A binder for this site on 3-hydroxylacyl-ACP dehydratase from Desulfobacterales has to cover aromatic and aliphatic side chains on exposed strands while accommodating the charged and polar groups among them. All structures and binding effects here are computed rather than measured, and may be mistaken.

Target sequence: MHDTTITIESLLPHRGRMLLIGEILSFDGHKAVTRSVVSEQWPLVDQRHANALVLIELVAQTAAVNNGWTLTRDRGPEVDHRGWIVGIKASRLFLETLPIGTIVEVSSENTFAYDSLREIHGTARIDGQVAAEVTLQLMQAKSVDPPVAVSP

Starting minibinder, 75 residues: NRPLDFQKDTFENAIALVKDPKAKKEAKELEKEVDEMIKNGASDAEMKAQLSKIQDFFDKWEDVLAAAFGFLFVN

Predicted structure:
């Protein structure tokens, strides 16, 4: 049984309206699956619809579950969880907008890792149908805080 | 070389989207350094040193990069 204190907030730096992930369905450090509901508080929402570009961010946040868990495991709970989307290698969006209340299931799979670099492939699904396929290049921030060694 | 190809793709994407002329100039300079490493080869230590410079770039220009992509960084 792994740590029962693993929460979305413990793995991601996002808070408030910028935290899009509603729940983590599964993760193992390689693949993660999440479920989220389009909210009127989400970014890129206009006239009760979200621009489908939010799916790219949703894929990125889903990937951060795996990467944040691995980082915490390897470097401890005090690690800096900041990261950046440093490239969108490929994206296909099969719709332009999402109504508020739409349930989105996202899977993300790490396909490359080197030091702070990750490439991930993500798929967003609505009612079982693919709504987006995205390949993202991600980079973790440096560990810049000397007090992080509070547990050397 | 896959780690260097990754870094080059990073800067191609950043250059295309960044409007701030200082940030764009710095990104182009870093891309040239990566191009030289791809051409000449690089040790693991040299690749990690370059990656550290790239991380510094993203940290320095985080607000500009976020604005340019409309980015909702993982962070």
């Amino acid at each position: 049984m792994h740590d029962t204190t693993i929460t979305i907030e413990s793995l991601l730096p996002h808070r408030g309206r910028m935290l899009l992930i509603g729940e983590i369905l599964s993760f193992d450090g390689h693949k993660a699956v999440t479920r989220s509901v389009v909210s009127e508080q989400w970014p890129l929402v206009d006239q009760r619809h979200a621009n489908a570009l939010v799916l790219i961010e949703l894929v990125a946040q889903t990937a951060a579950v795996n990467n944040g868990w691995t980082l915490t495991r390897d470097r401890g709970p005090e690690v800096d969880h900041r990261g950046w989307i440093v490239g969108i290698k490929a994206s296909r969006l099969f719709l332009e907008t999402l109504p508020i209340g739409t349930i989105v299931e996202v899977s993300s799979e790490n396909t490359f890792a080197y030091d702070s670099l990750r490439e991930i492939h993500g798929t967003a699904r609505i009612d079982g149908q693919v709504a987006a396929e995205v390949t993202l290049q991600l980079m973790q921030a440096k560990s810049v805080d000397p007090p992080v060694a509070v547990s050397p | 070389n896959r780690p260097l190809d990754f870094q080059k793709d990073t800067f191609e994407n950043a250059i295309a989207l960044v409007k701030d002329p200082k940030a764009k100039k710095e990104a182009k300079e870093l891309e040239k350094e990566v191009d030289e490493m791809i051409k000449n080869g690089a040790s693991d230590a040299e690749m990690k040193a370059q990656l550290s410079k790239i991380q510094d770039f993203f940290d320095k220009w985080e607000d500009v990069l976020a604005a340019a992509f409309g980015f909702l960084f993982v962070n």

At the start, binder helix 1 lies against target V86, F112 and L117, helix 4 runs from target Y114 past M139 to W84, and the C-terminal loop reaches target G83. Each mutant is made from the best design so far, the parent, and compared with it.

The I54L+F73Y mutant versus the parent: it is predicted to bind much more weakly. In the parent, I54 on helix 4 rests on target M139, and F73 in the terminal loop on target W84. The swaps only move a branch point and add a hydroxyl, yet the mutant has no reliable placement, so contacts cannot explain the loss. Neither is kept.

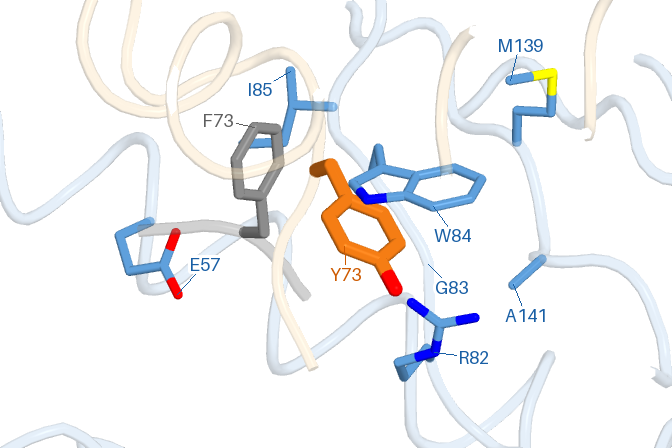
F73Y overlaid on the parent's pose near target W84 and I85, with the old side chain gray, the new one orange and target residues blue. Each close-up shows one of several predicted models, with close polar atoms joined by dashes; the discussion ignores those that don't recur across predictions.

Mutant N13Q+E62D is computed to be strongly unfavorable for binding. N13 on helix 2 only grazes the target, whereas E62 on helix 4 forms a salt bridge with target R82 and a hydrogen bond to W84. The shorter aspartate may fall short of these partners, though the mutant's position is uncertain. The parent stays.

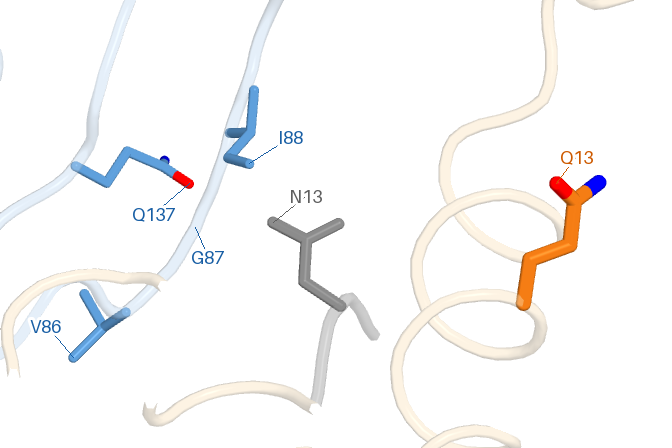
N13Q overlaid on the parent's pose beside target V86 and G87.

The R2M+F6Q+L51W+Q55L mutant is expected to lose much of its affinity. In the parent, R2 and F6 share target F112, L51 meets target L117, and Q55 hydrogen-bonds to target S116 and the Q140 backbone. Losing a ring, adding bulk or removing an amide could each hurt; no dependable complex emerges, and all are dropped.

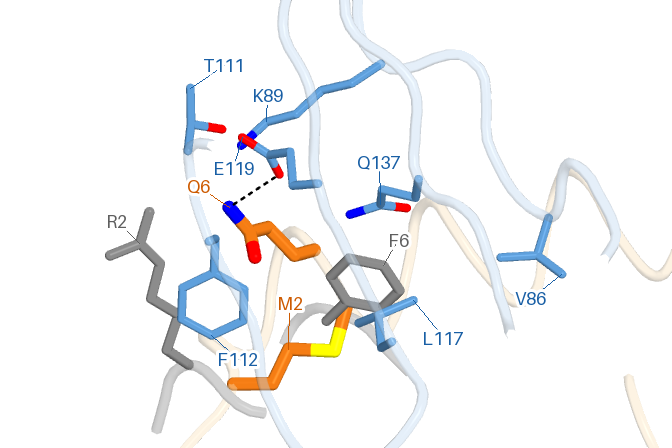
F6Q and R2M with target F112, L117 and E119.

Predicted effect on affinity, Q7E+N75L: detrimental. Q7 on helix 1 brushes target L117, while the terminal N75 lies against target P13 and R82 and pairs its backbone with G83. Leucine could still make that backbone bond, but the mutant cannot be placed with confidence and the cause remains open. The parent is unchanged.

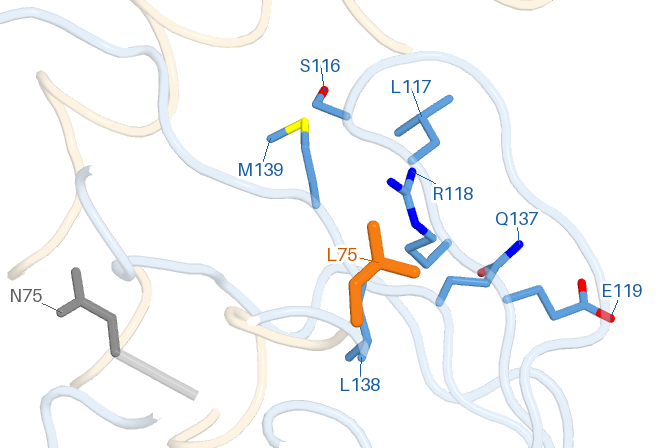
The N75L mutant overlaid on the parent's pose, with target L117, Q137 and M139.

T10I: a far better binder by prediction, and the new parent. This helix 1 position touches target V86 both before and after, but isoleucine replaces a hydroxyl with hydrocarbon, probably a better match for valine. Elsewhere, binder D9 gains a hydrogen bond to target Q137, and binder F71 reaches target M18 and P43.

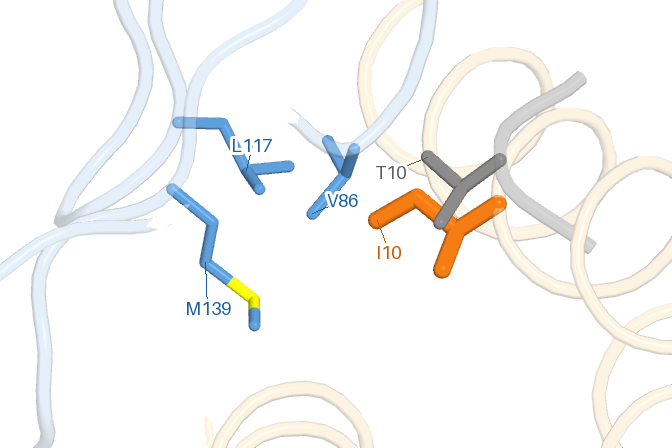
T10I with target V86, L117 and M139.

Against the parent, F58L is modelled to bind much more weakly. The phenyl ring on helix 4 spans target W84, V86 and M139; leucine keeps W84 and M139 but loses V86. Binder F6 and F71 also shed contacts. The smaller side chain seems unable to bridge this hydrophobic patch, and F58 stays.

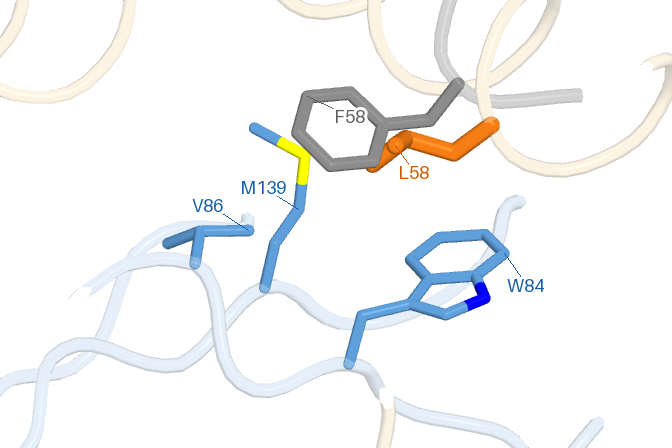
F58L with target W84, V86 and M139.

For F6M+D56L, the predicted effect is strongly unfavorable. Methionine on helix 1 retains part of the ring's footprint but gives up target V86 and R118. On helix 4, D56 pairs with the charge of target K142, whereas leucine finds no lasting partner. Either loss could be responsible, and neither swap is kept.

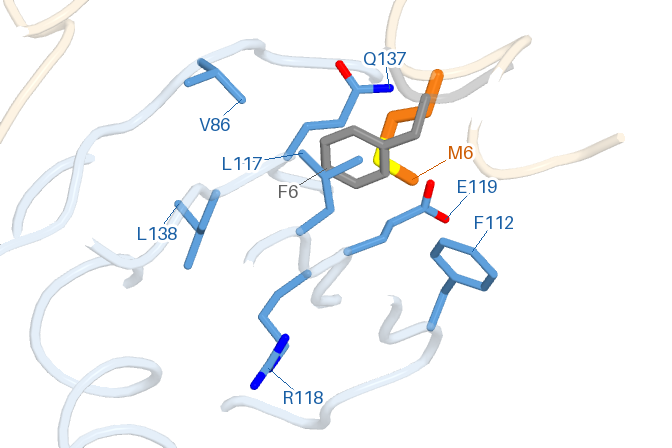
F6M among target V86, F112, L117 and R118.

The F6H+K48Y+D59E+L72W mutant is predicted to lose affinity sharply. In the parent, K48 leans on target Y114, D59 pairs with target R82, and L72 skims target E57 and I85. Histidine may be too polar for the site of binder F6, but without a trustworthy structure no swap can be singled out. The parent stands.

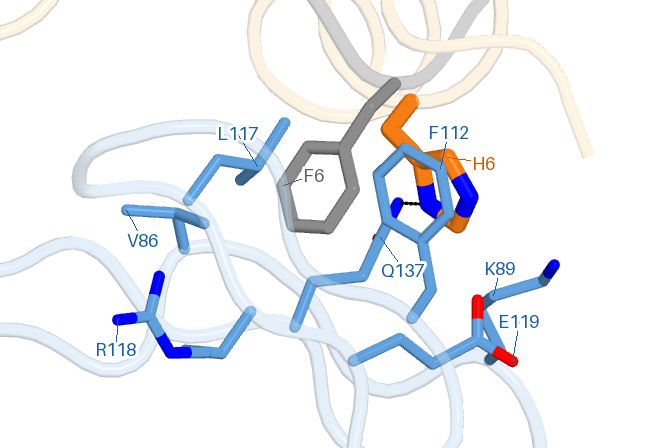
F6H with target V86, F112 and L117.

Computed effect on affinity, F6Y+D44Y+Q55W+N75W: severely detrimental. Binder Y6 adds hydrogen bonds to the target backbone, and W75 reaches target A64 and L138. On helix 4, however, Y44 loses the hydrogen bonds to target Y114, and W55 those to target S116 and Q140. Added aromatic contact apparently fails to repay the lost polar bonds, and the set is discarded.

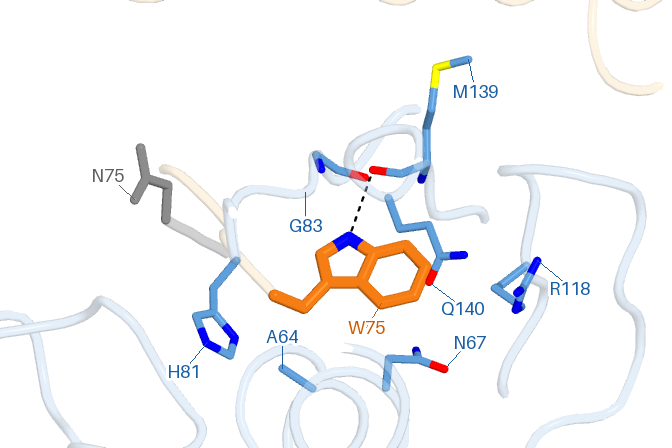
N75W near target A64, G83 and W84, with the parent overlaid on the new pose.

R2N+I54M+F69H+F71Y: about no change in predicted binding, so the parent stays. N2 gives up a salt bridge to target E119, M54 still meets target M139, and H69 remains marginal. In the loop, Y71 moves from target M18, P43 and L44 to I85 and I88. These positions may be tolerant, or gains and losses may cancel.

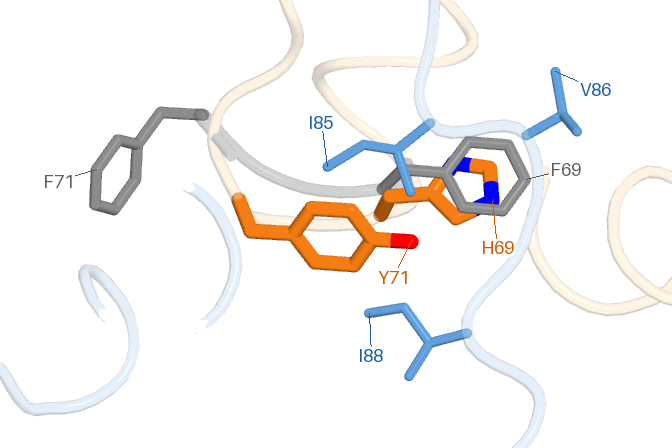
F71Y and F69H near target I85, V86 and I88, with the parent overlaid on the new pose.

F6L+Q55M+D56E+F73M versus the parent: the mutant is predicted to bind far more weakly. It removes the rings that lie on target F112 and W84 and the amide that bonds to target S116, and lengthens the acid facing target K142. Flexible or aliphatic substitutes may fit poorly, though the modelled arrangement is too uncertain to tell. None carries forward.

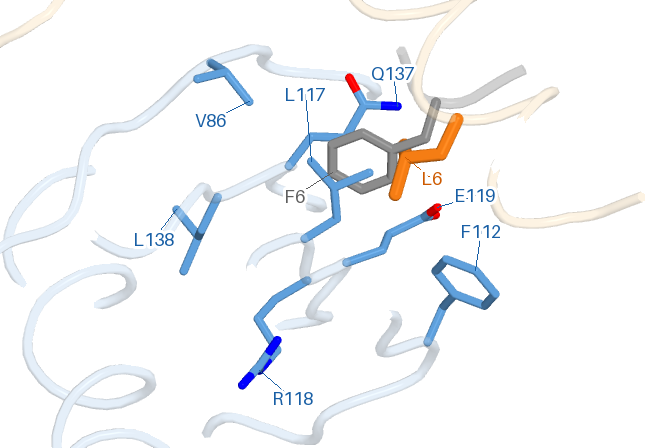
F6L with target V86, F112, L117 and Q137.

Mutant F71P+N75Q is computed to be favorable for binding and becomes the parent. Proline gives up the loop's contact with target M18, P43 and L44. Where N75 only grazes the target in the outgoing parent, Q75 hydrogen-bonds to target H14 and E57, pairs backbones with G83 and lies against W84 and I85. Binder F73 also gains a backbone bond with target I85. The longer amide plausibly supplies reach while proline shapes the loop, but their contributions are not separated.

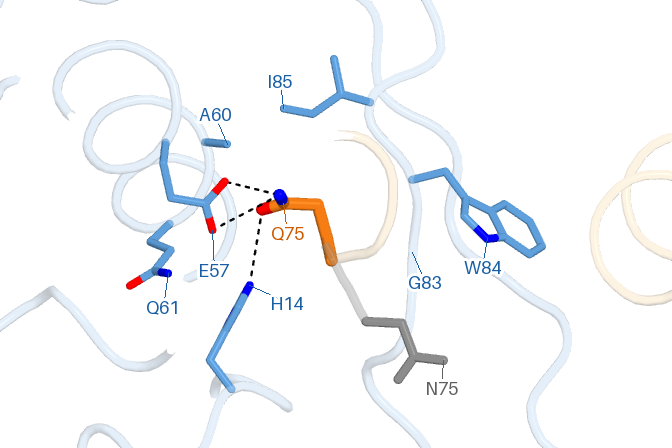
N75Q with target H14, E57, G83 and W84.

The Q7M+F73K mutant is expected to keep roughly the parent's affinity and is not adopted. M7, like glutamine, hardly meets target L117. K73 loses both the ring contact with target W84 and the backbone bond to I85. The contacts do not explain why this costs so little.

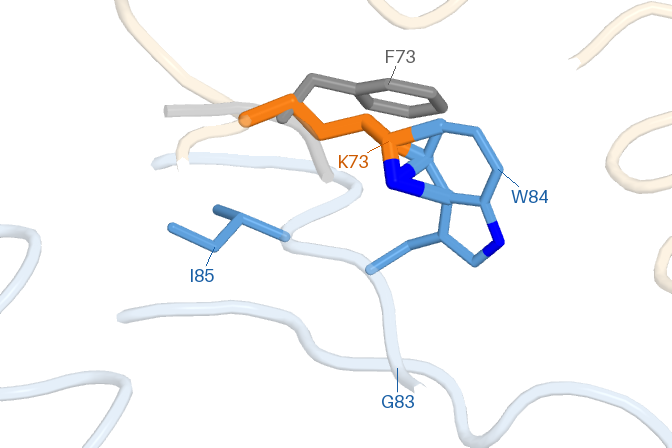
F73K beside target G83, W84 and I85.

Predicted effect on affinity, P3I+M47Q+F73R+Q75F: strongly detrimental. I3 loses target F112, Q47 withdraws from target Y114, and R73 leaves target W84. F75 gains nonpolar contact with target A60, A64 and L138 but cannot reproduce the amide's bonds to H14 and E57. Loosening the helices and loop together may account for the drop, and the parent stays.

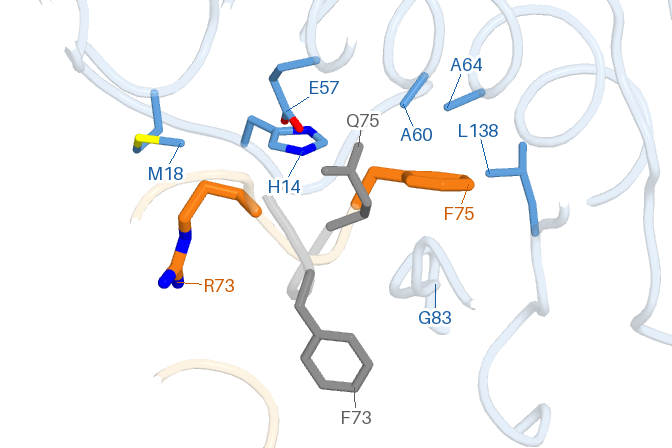
Q75F and F73R with target H14, M18, E57 and A64.

D59E: essentially no change in predicted binding. Either acid on helix 4 forms a salt bridge with target R82 and rests against W84, presumably because the flexible arginine accommodates an extra methylene. D59 is retained.

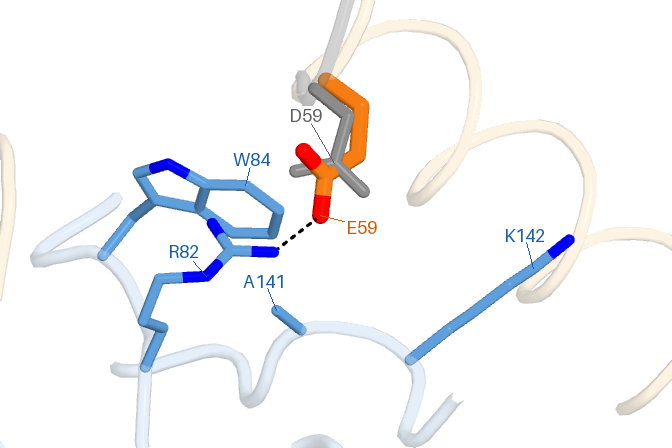
D59E with target R82 and W84.

Against the parent, Q7M+L17N+F69Y+L72F is predicted to bind more tightly, and all its swaps are kept. M7 stays peripheral, N17 on helix 2 has no stable target contact, and Y69 still touches target V86. The clearest change is in the loop, where L72 touches target I56 but F72 settles among target M18, P43, L44, L53, V54 and E57. Filling this mostly hydrophobic pocket is the likeliest explanation, although the swap is not tested alone.

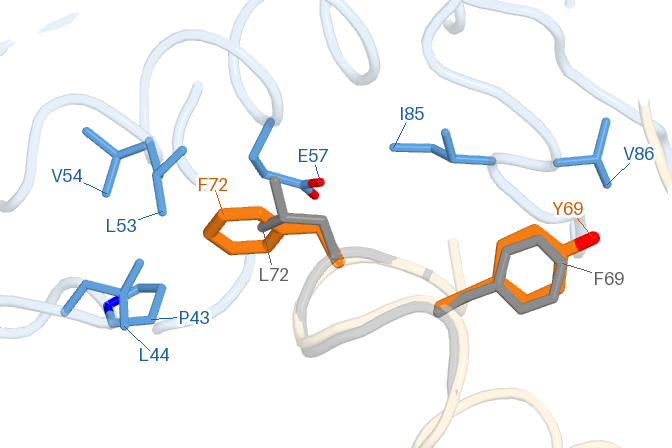
L72F and F69Y with target P43, L44, L53, V54 and V86.

The best design overall carries Q7M+T10I+L17N+F69Y+F71P+L72F+N75Q. It is predicted to bind far better than the start, with a confidently modelled interface.

Final sequence: NRPLDFMKDIFENAIANVKDPKAKKEAKELEKEVDEMIKNGASDAEMKAQLSKIQDFFDKWEDVLAAAYGPFFVQ

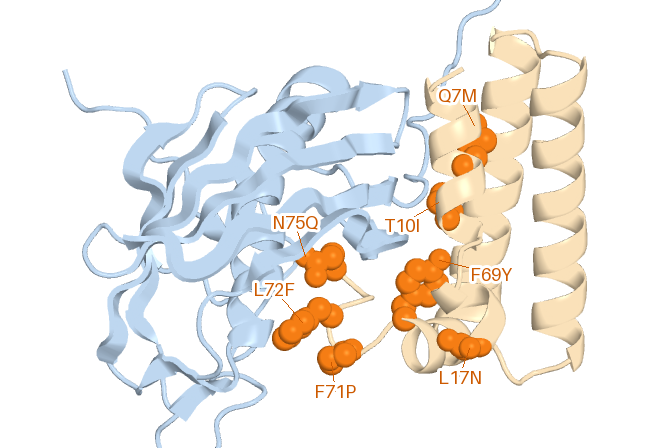
The final complex, with the target pale blue, the binder pale orange and side chains that differ from the start as orange spheres.

The predictions favor hydrophobic cover over target W84, V86 and M139. The firmest evidence, from single swaps, supports isoleucine over threonine at binder position 10 and phenylalanine over leucine at 58. Phenylalanine also looks preferable at binder position 6, by target F112 and L117: every mutant replacing it fares far worse, though always with other swaps present. In the binder's loop, combined swaps point to an aromatic ring at 72 for the pocket around target M18 and L53, and to glutamine at 75 for target H14 and E57, alongside proline at 71.

Around this core, the favored designs keep helix 4's polar pairings: binder D44 with target Y114, binder Q55 with target S116 and Q140, binder D56 with target K142, and binder E62 plus either acid at 59 with target R82. Binder positions 7 and 69 appear more permissive. The predictions argue against shrinking the central rings or trading hydrogen bonds and salt bridges on helix 4 for hydrophobic bulk, even where that bulk makes new contacts.